# Side-chain substitutions in a minibinder against glycine cleavage system H protein

A lysine on an exposed loop of glycine cleavage system H protein is the attachment point for its lipoyl cofactor. That lysine lay within the site addressed by a 66-residue helical minibinder, along with a tyrosine, several valines and several acidic residues.

Target sequence: MMTVYFTKDHEWIRLEGDQALVGITDYAQSQLGDVVYVELPEVGKTFAKGDDAAVVESVKAASDVYAPVSGVVVAVNAALEKSPAMINDAPESDGWFWKLTLTEPGELDGLLDEAAYKAFIDTL

Starting binder sequence: SRHFPSAVDFASYLVAELRREIERTRAELGGGAEAPVKRQKKDFRVYLQRELGEFDEEQERLRRAQ

In silico complex, binder last:
């Protein structure tokens, strides 16, 4: 069982030991529409929580993807650059953006669990 | 002149052009291409937003002429 947390900016983070995957939620992709372009972070880049880490552009909107926690990028999903529609098709699985090593694990305490995130998006 | 049936097809065409431009820059500059490529991507984001807006305006104009 993999622990998943969410941000109010519609990022998800799924823990895998001291590493984690990051992407955008199903709600986020539904609001963006058809995704046509992404910019992924560079492997080796260090982010602080809240930094601009990636860019998603759809036919109707552009959005920054913020780092949900501080960490070092260890991998990116290069398939997104060739097939941005994966973000629409499988946003919370195959459509992941980057993998990081957490540098501040305590930052997870400020994030939303699934129940809290569902309650949050119901207010929108 | 090129004709695109949807904004997705149009945007995909523009993204493919960007990728070719980046490949060309990397072939020409080798290890010196990182800064020029970063600039190309930054300029492209502004360009894409403008082109999609113009595409939508033209589609609306054509729809009204129906």
């Amino acid at each position: 069982m993999m622990t998943v947390y969410f941000t109010k900016d519609h990022e998800w983070i799924r823990l895998e030991g001291d590493q984690a995957l990051v992407g955008i939620t199903d709600y986020a992709q539904s609001q963006l529409g058809d995704v046509v372009y992404v910019e992924l972070p560079e492997v080796g880049k260090t982010f602080a929580k809240g930094d601009d880490a990636a860019v998603v552009e759809s036919v109707k909107a552009a959005s920054d993807v913020y780092a949900p926690v501080s960490g070092v990028v260890v991998a990116v999903n290069a398939a997104l650059e060739k097939s941005p529609a994966m973000i629409n098709d499988a946003p919370e699985s195959d459509g992941w953006f980057w993998k990081l090593t957490l540098t501040e694990p305590g930052e997870l305490d400020g994030l939303l669990d699934e129940a809290a995130y569902k309650a949050f998006i119901d207010t929108l | 002149s090129r004709h695109f049936p949807s904004a997705v097809d149009f945007a995909s065409y523009l993204v493919a052009e960007l990728r070719r431009e980046i490949e060309r820059t990397r072939a020409e500059l080798g290890g010196g291409a990182e800064a020029p490529v970063k600039r190309q991507k930054k300029d492209f984001r502004v360009y894409l937003q403008r082109e999609l807006g113009e595409f939508d305006e033209e589609q609306e104009r054509l729809r009204r002429a129906q």

In the starting model, the binder's first helix lay against target Asp34, Val36, Tyr37, Val59 and Glu81, and its second against target Tyr37, Glu39, Val55, Glu57 and Val59. All structures and binding effects described here were computed and would need confirmation by experiment. Each mutant was made from, and compared with, the best design so far, called the parent.

(1) p.Val8Ala: predicted binding deteriorated relative to the parent. Binder Val8, in the first helix, had rested against target Asp34 and Val59, whereas the alanine mutant could not be placed reliably on the target. A lone methyl group was probably too small to fill the same space.

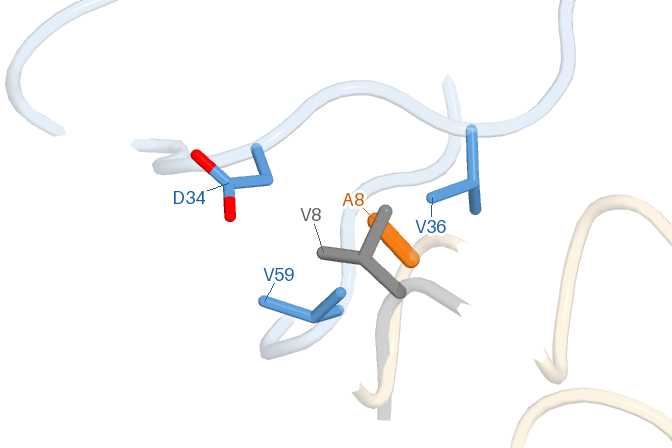
The p.Val8Ala substitution, with the old side chain in gray, the new one in orange, and target Asp34, Val36 and Val59 in blue. Each close-up shows one of several predicted models, with close polar atoms joined by dashes; a bond that most other predictions lack is treated as absent in the text.

(2) The next mutant, p.Val8Tyr + p.Leu52Thr, was predicted to bind far more weakly than the parent. Binder Val8 and Leu52 had approached target Val59 from separate helices, and no dependable complex emerged once both were replaced. A bulky ring may have crowded one position, or a short, polar threonine may have underfilled the other, but the two effects could not be separated.

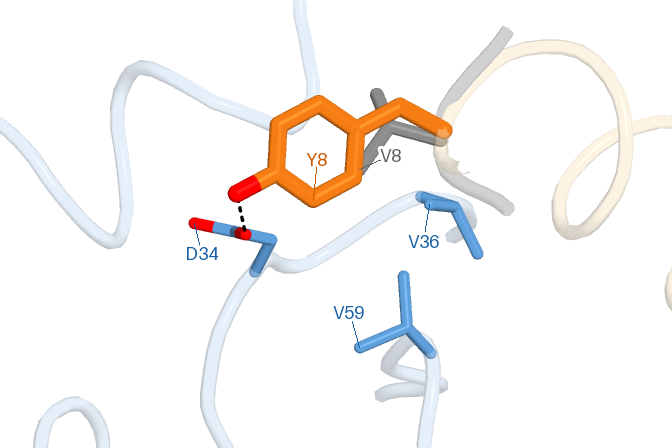
The p.Val8Tyr substitution beside target Asp34, Val36 and Val59.

(3) What p.Arg45Tyr did to predicted binding was weaken it greatly. From the second helix, binder Arg45 had formed a salt bridge with target Glu39 and lain against Val55 and Glu57. The mutant's position on the target was uncertain. Tyrosine, rigid and uncharged, presumably made a poor replacement for a flexible cation between two glutamates.

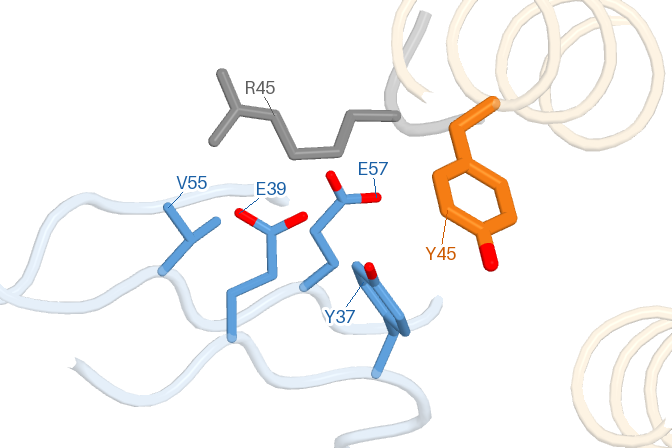
The p.Arg45Tyr mutant overlaid on the parent's pose, with target Tyr37, Glu39, Val55 and Glu57.

(4) p.Arg19Pro: modelled binding fell far below that of the parent. Binder Arg19 had touched target Glu81 and hydrogen-bonded to its backbone, while the mutant gave no trustworthy arrangement. Proline lacks the amide hydrogen needed within a helix, so distortion of the first helix was a plausible cause.

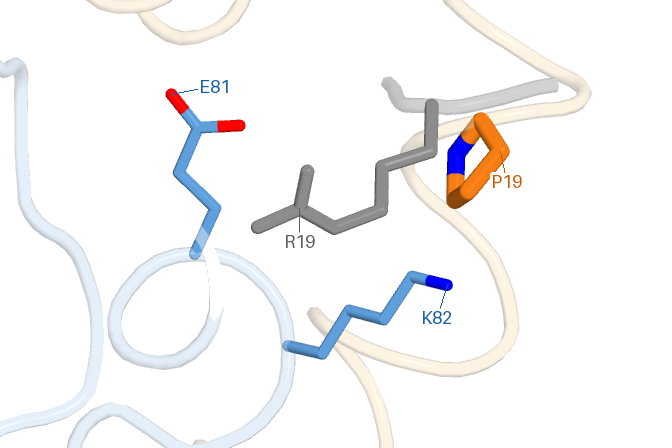
The p.Arg19Pro mutant superimposed on the parent's pose, with target Glu81 and Lys82.

(5) The mutant p.Arg19Gln + p.Pro36Val was predicted to bind more strongly than the parent. Binder Gln19 gave up the contacts with target Glu81, and binder position 36 made no persistent target contact before or after, so the contacts did not explain the gain. Removing a proline may have steadied the second helix, although neither substitution was tested alone. Both were carried forward in the new parent.

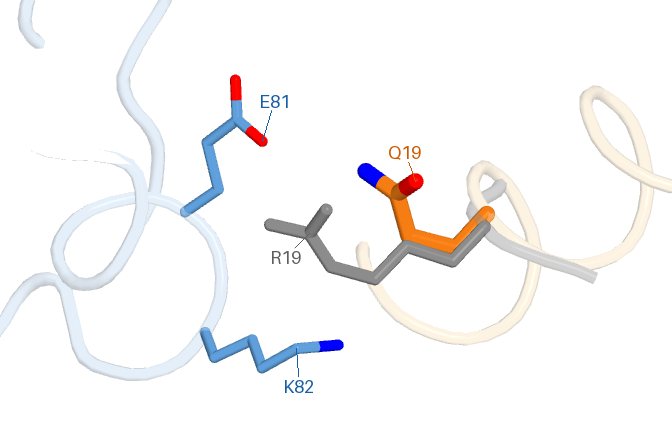
The p.Arg19Gln substitution with target Glu81 and Lys82.

(6) The effect of p.Val8Tyr + p.Lys41Tyr was to weaken predicted binding severely. In this parent, binder Val8 had met target Asp34, and binder Lys41 had lain against target Glu39. The mutant could not be positioned with confidence. Crowding at position 8, loss of a positive charge near the glutamate, or both could have been responsible.

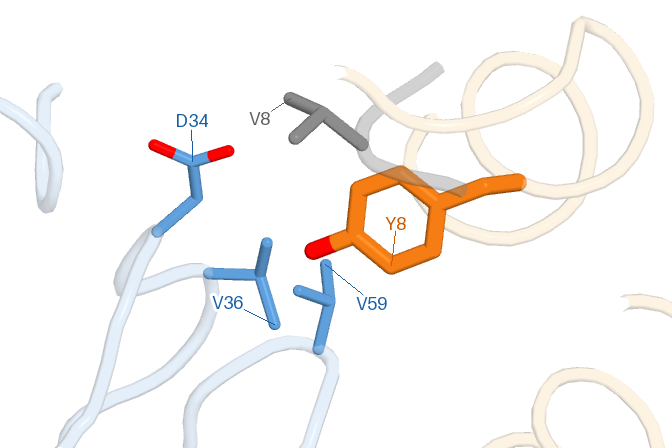
The p.Val8Tyr substitution overlaid on the parent's pose, with target Asp34, Val36 and Val59.

(7) p.Val8His: computed binding declined relative to the parent. The binder's histidine leaned on target Val36, whereas the valine had contacted Asp34. Since the smaller alanine had also fared poorly, the position seemed to suit the size and shape of valine, for which a larger, more polar ring was an imperfect substitute.

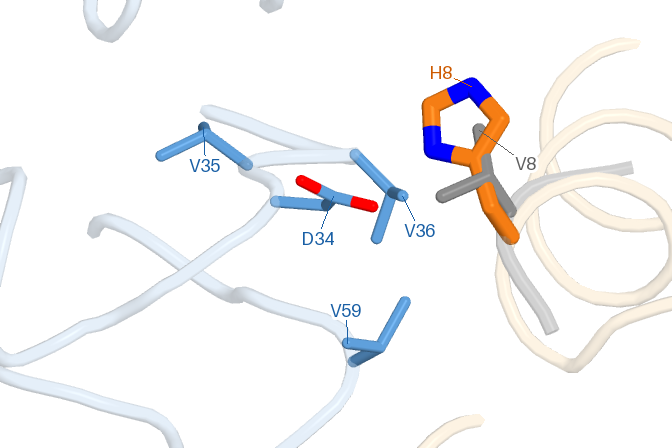
The p.Val8His substitution beside target Asp34, Val35, Val36 and Val59.

(8) With p.Arg45Asp, the binder was expected to bind far more weakly than the parent. Its Arg45 had paired with target Glu39 and touched Tyr37, Val55 and Glu57, but no reliable complex was obtained with aspartate. The substitution shortened the side chain and reversed its charge, probably turning attraction to this acidic patch into repulsion.

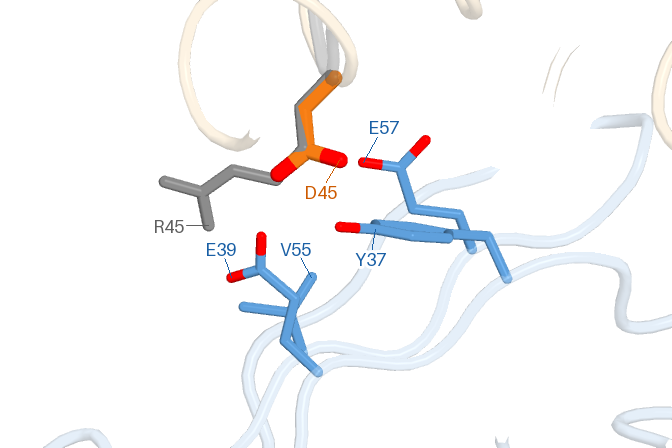
The p.Arg45Asp mutant laid onto the parent's pose, with target Tyr37, Glu39, Val55 and Glu57.

(9) What p.Val8Ile + p.Gln49Lys did to modelled binding was reduce it sharply. Binder Val8 had contacted target Asp34, and Gln49, in the binder's second helix, had hydrogen-bonded to target Glu57. The mutant's placement was unresolved. Isoleucine added only one carbon and lysine might have complemented the glutamate, so simple chemistry did not account for so large a loss, and neither substitution could be singled out.

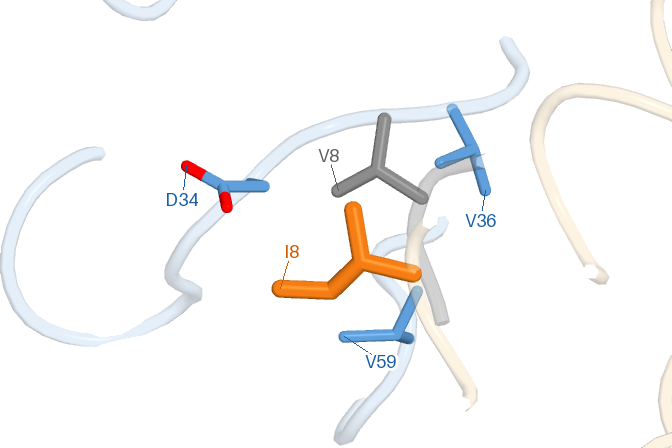
The p.Val8Ile substitution with target Asp34, Val36 and Val59.

(10) p.Lys41His: predicted binding deteriorated greatly compared with the parent. Binder Lys41 had rested on target Glu39, whereas the mutant had no well-defined position on the target. Histidine is shorter and mostly uncharged at neutral pH, which suggested that the reach or charge of lysine mattered even without a modelled salt bridge.

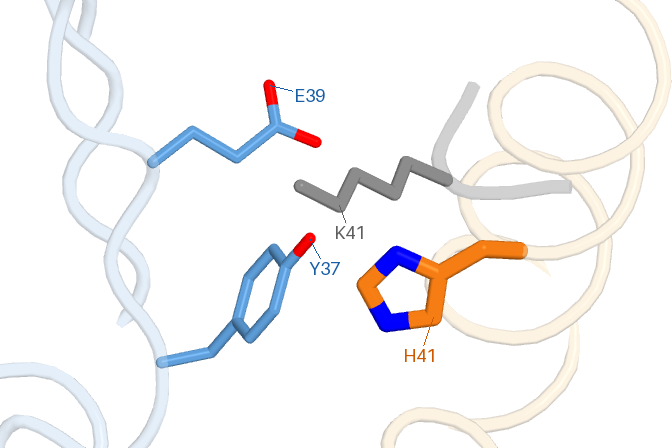
The p.Lys41His mutant overlaid on the parent's pose, with target Tyr37 and Glu39.

(11) The p.Gln49Arg mutant was predicted to bind more strongly than the parent. In place of glutamine's hydrogen bond to target Glu57, binder Arg49 formed a salt bridge with that residue, hydrogen-bonded to the backbone of target Ser58 and lay against Ala61. Nearby, binder Arg45 shifted its packing from target Glu57 to Glu39. The broad guanidinium group probably helped by engaging a carboxylate and the backbone together. This mutant became the parent.

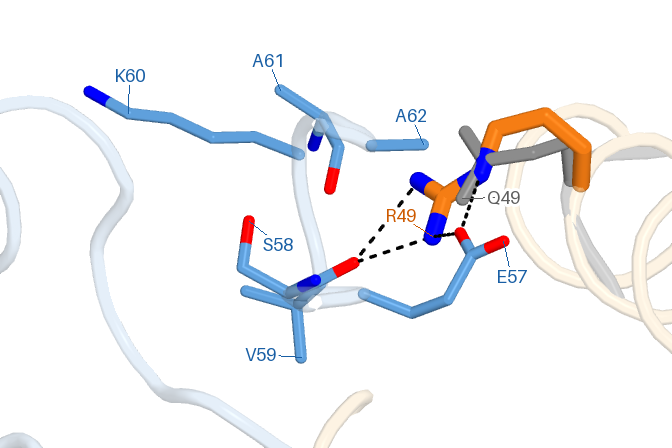
The p.Gln49Arg substitution beside the target segment from Glu57 to Ala62.

(12) The effect of p.Leu48Met was to leave predicted binding about as it was. Like leucine, methionine at this second-helix position touched target Glu57, and it also reached target Val36, while binder Arg45 lost its packing against target Glu39. The gain from a more flexible hydrophobic chain may have been offset by that loss. Leucine was retained.

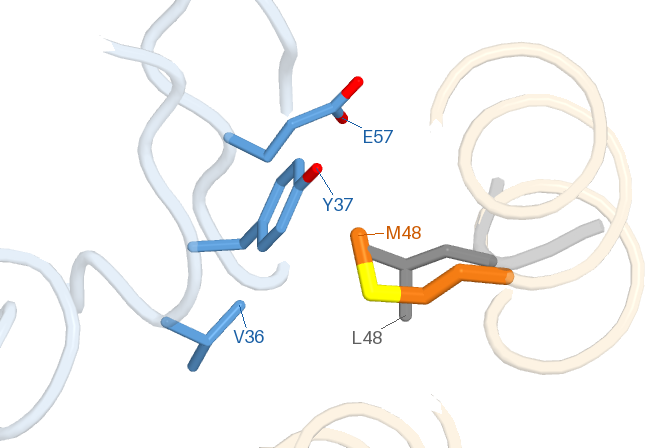
The p.Leu48Met substitution with target Val36, Tyr37 and Glu57.

(13) p.Arg45Gln: modelled binding weakened relative to the parent. Binder Arg45 had lain against target Glu39 and Val55; glutamine kept the valine contact and hydrogen-bonded to the glutamate. A neutral amide could therefore reach the same partners, but apparently did not make up for a positive charge in these acidic surroundings.

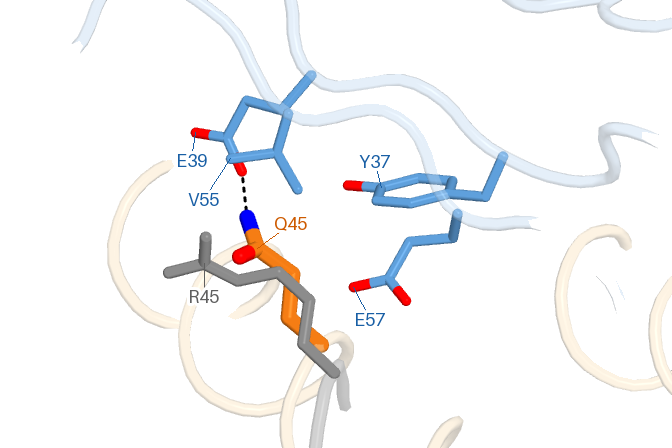
The p.Arg45Gln substitution beside target Tyr37, Glu39, Val55 and Glu57.

(14) The binder carrying p.Val15Glu was computed to bind far more weakly than the parent. Its Val15, in the first helix, had sat against target Tyr37, and the mutant yielded no dependable complex. Burying a carboxylate against an aromatic ring would cost favorable interactions with water, and the acidic character of the site may have added repulsion.

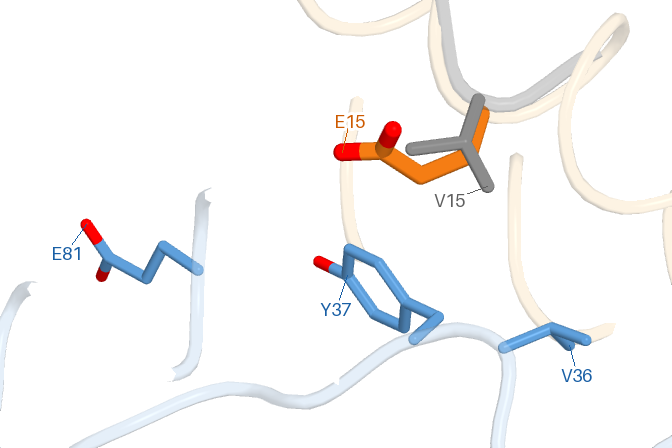
The p.Val15Glu substitution with target Val36, Tyr37 and Glu81.

(15) What p.Gly32Arg + p.Asp43Glu did to predicted binding was weaken it greatly. Neither of these second-helix residues had been in steady contact with the target, and the mutant could not be placed reliably, so contacts offered no explanation. An effect on the binder's own fold was possible, since glycine allows unusual backbone angles, but neither substitution was examined separately.

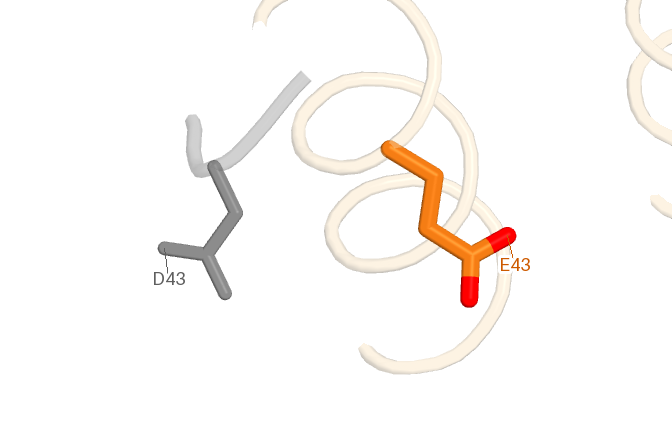
The p.Asp43Glu substitution overlaid on the parent's pose, with no target residue near enough to be drawn.

(16) p.Leu18Phe: predicted binding improved over the parent. Both the old and the new side chain at this first-helix position rested against target Tyr37, so no new partner was recruited. The larger, flatter phenylalanine ring probably fitted the tyrosine better than branched leucine had. The substitution was carried forward into the parent.

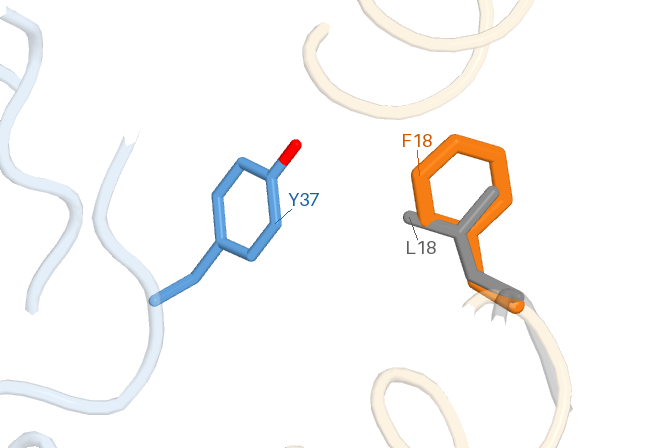
The p.Leu18Phe substitution beside target Tyr37.

(17) The p.Arg45Asn mutant was expected to bind far more weakly than the parent. Binder Arg45 had formed a salt bridge with target Glu39 and packed against both Glu39 and Val55, whereas asparagine made only a hydrogen bond to Glu39. Glutamine, one methylene longer, had kept the valine contact and cost less in an earlier parent, suggesting that reach mattered as well as charge. Arginine was retained.

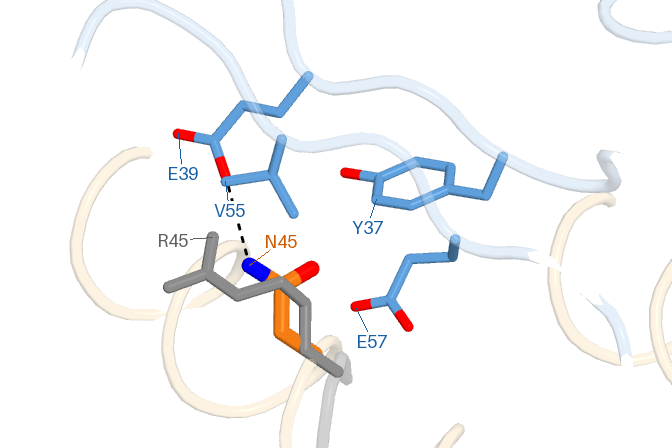
The p.Arg45Asn substitution with target Tyr37, Glu39, Val55 and Glu57.

The best design overall was mutant 16, which carried p.Leu18Phe + p.Arg19Gln + p.Pro36Val + p.Gln49Arg. It was predicted to bind far better than the starting binder, and its interface was modelled with confidence.

Final binder sequence: SRHFPSAVDFASYLVAEFQREIERTRAELGGGAEAVVKRQKKDFRVYLRRELGEFDEEQERLRRAQ

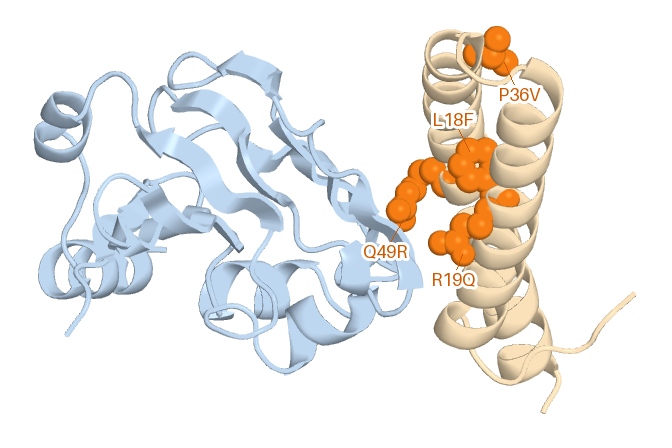
The whole final complex, with the target in pale blue, the binder in pale orange and the side chains that differ from the start as orange spheres.

Taken together, the predictions favored a binder that covered the target's nonpolar side chains and met its glutamates with long cations. Target Tyr37 was best served by a hydrophobic cluster of binder Val15, Phe18 and Phe44, with an aromatic ring preferred to leucine at position 18. Compact binder residues Ala7, Val8 and Ala11 lay against target Val59, Asp34 and Val36, respectively. Binder Leu52 also covered target Val59, and position 48 accepted leucine or methionine. On the charged side, the models favored binder Lys41 and Arg45 beside target Glu39, and binder Arg49 reaching target Glu57 and the backbone of Ser58 and Ala61.

The predictions argued against a neutral or acidic replacement for binder Arg45, histidine at position 41, a carboxylate at position 15 and proline at position 19. Every mutant that altered binder Val8 also lost ground, although only alanine and histidine were tested alone. The hydrogen bond to target Glu81 appeared dispensable, whereas nonpolar packing around target Tyr37 and positive charge beside Glu39 and Glu57 were the features the models favored keeping.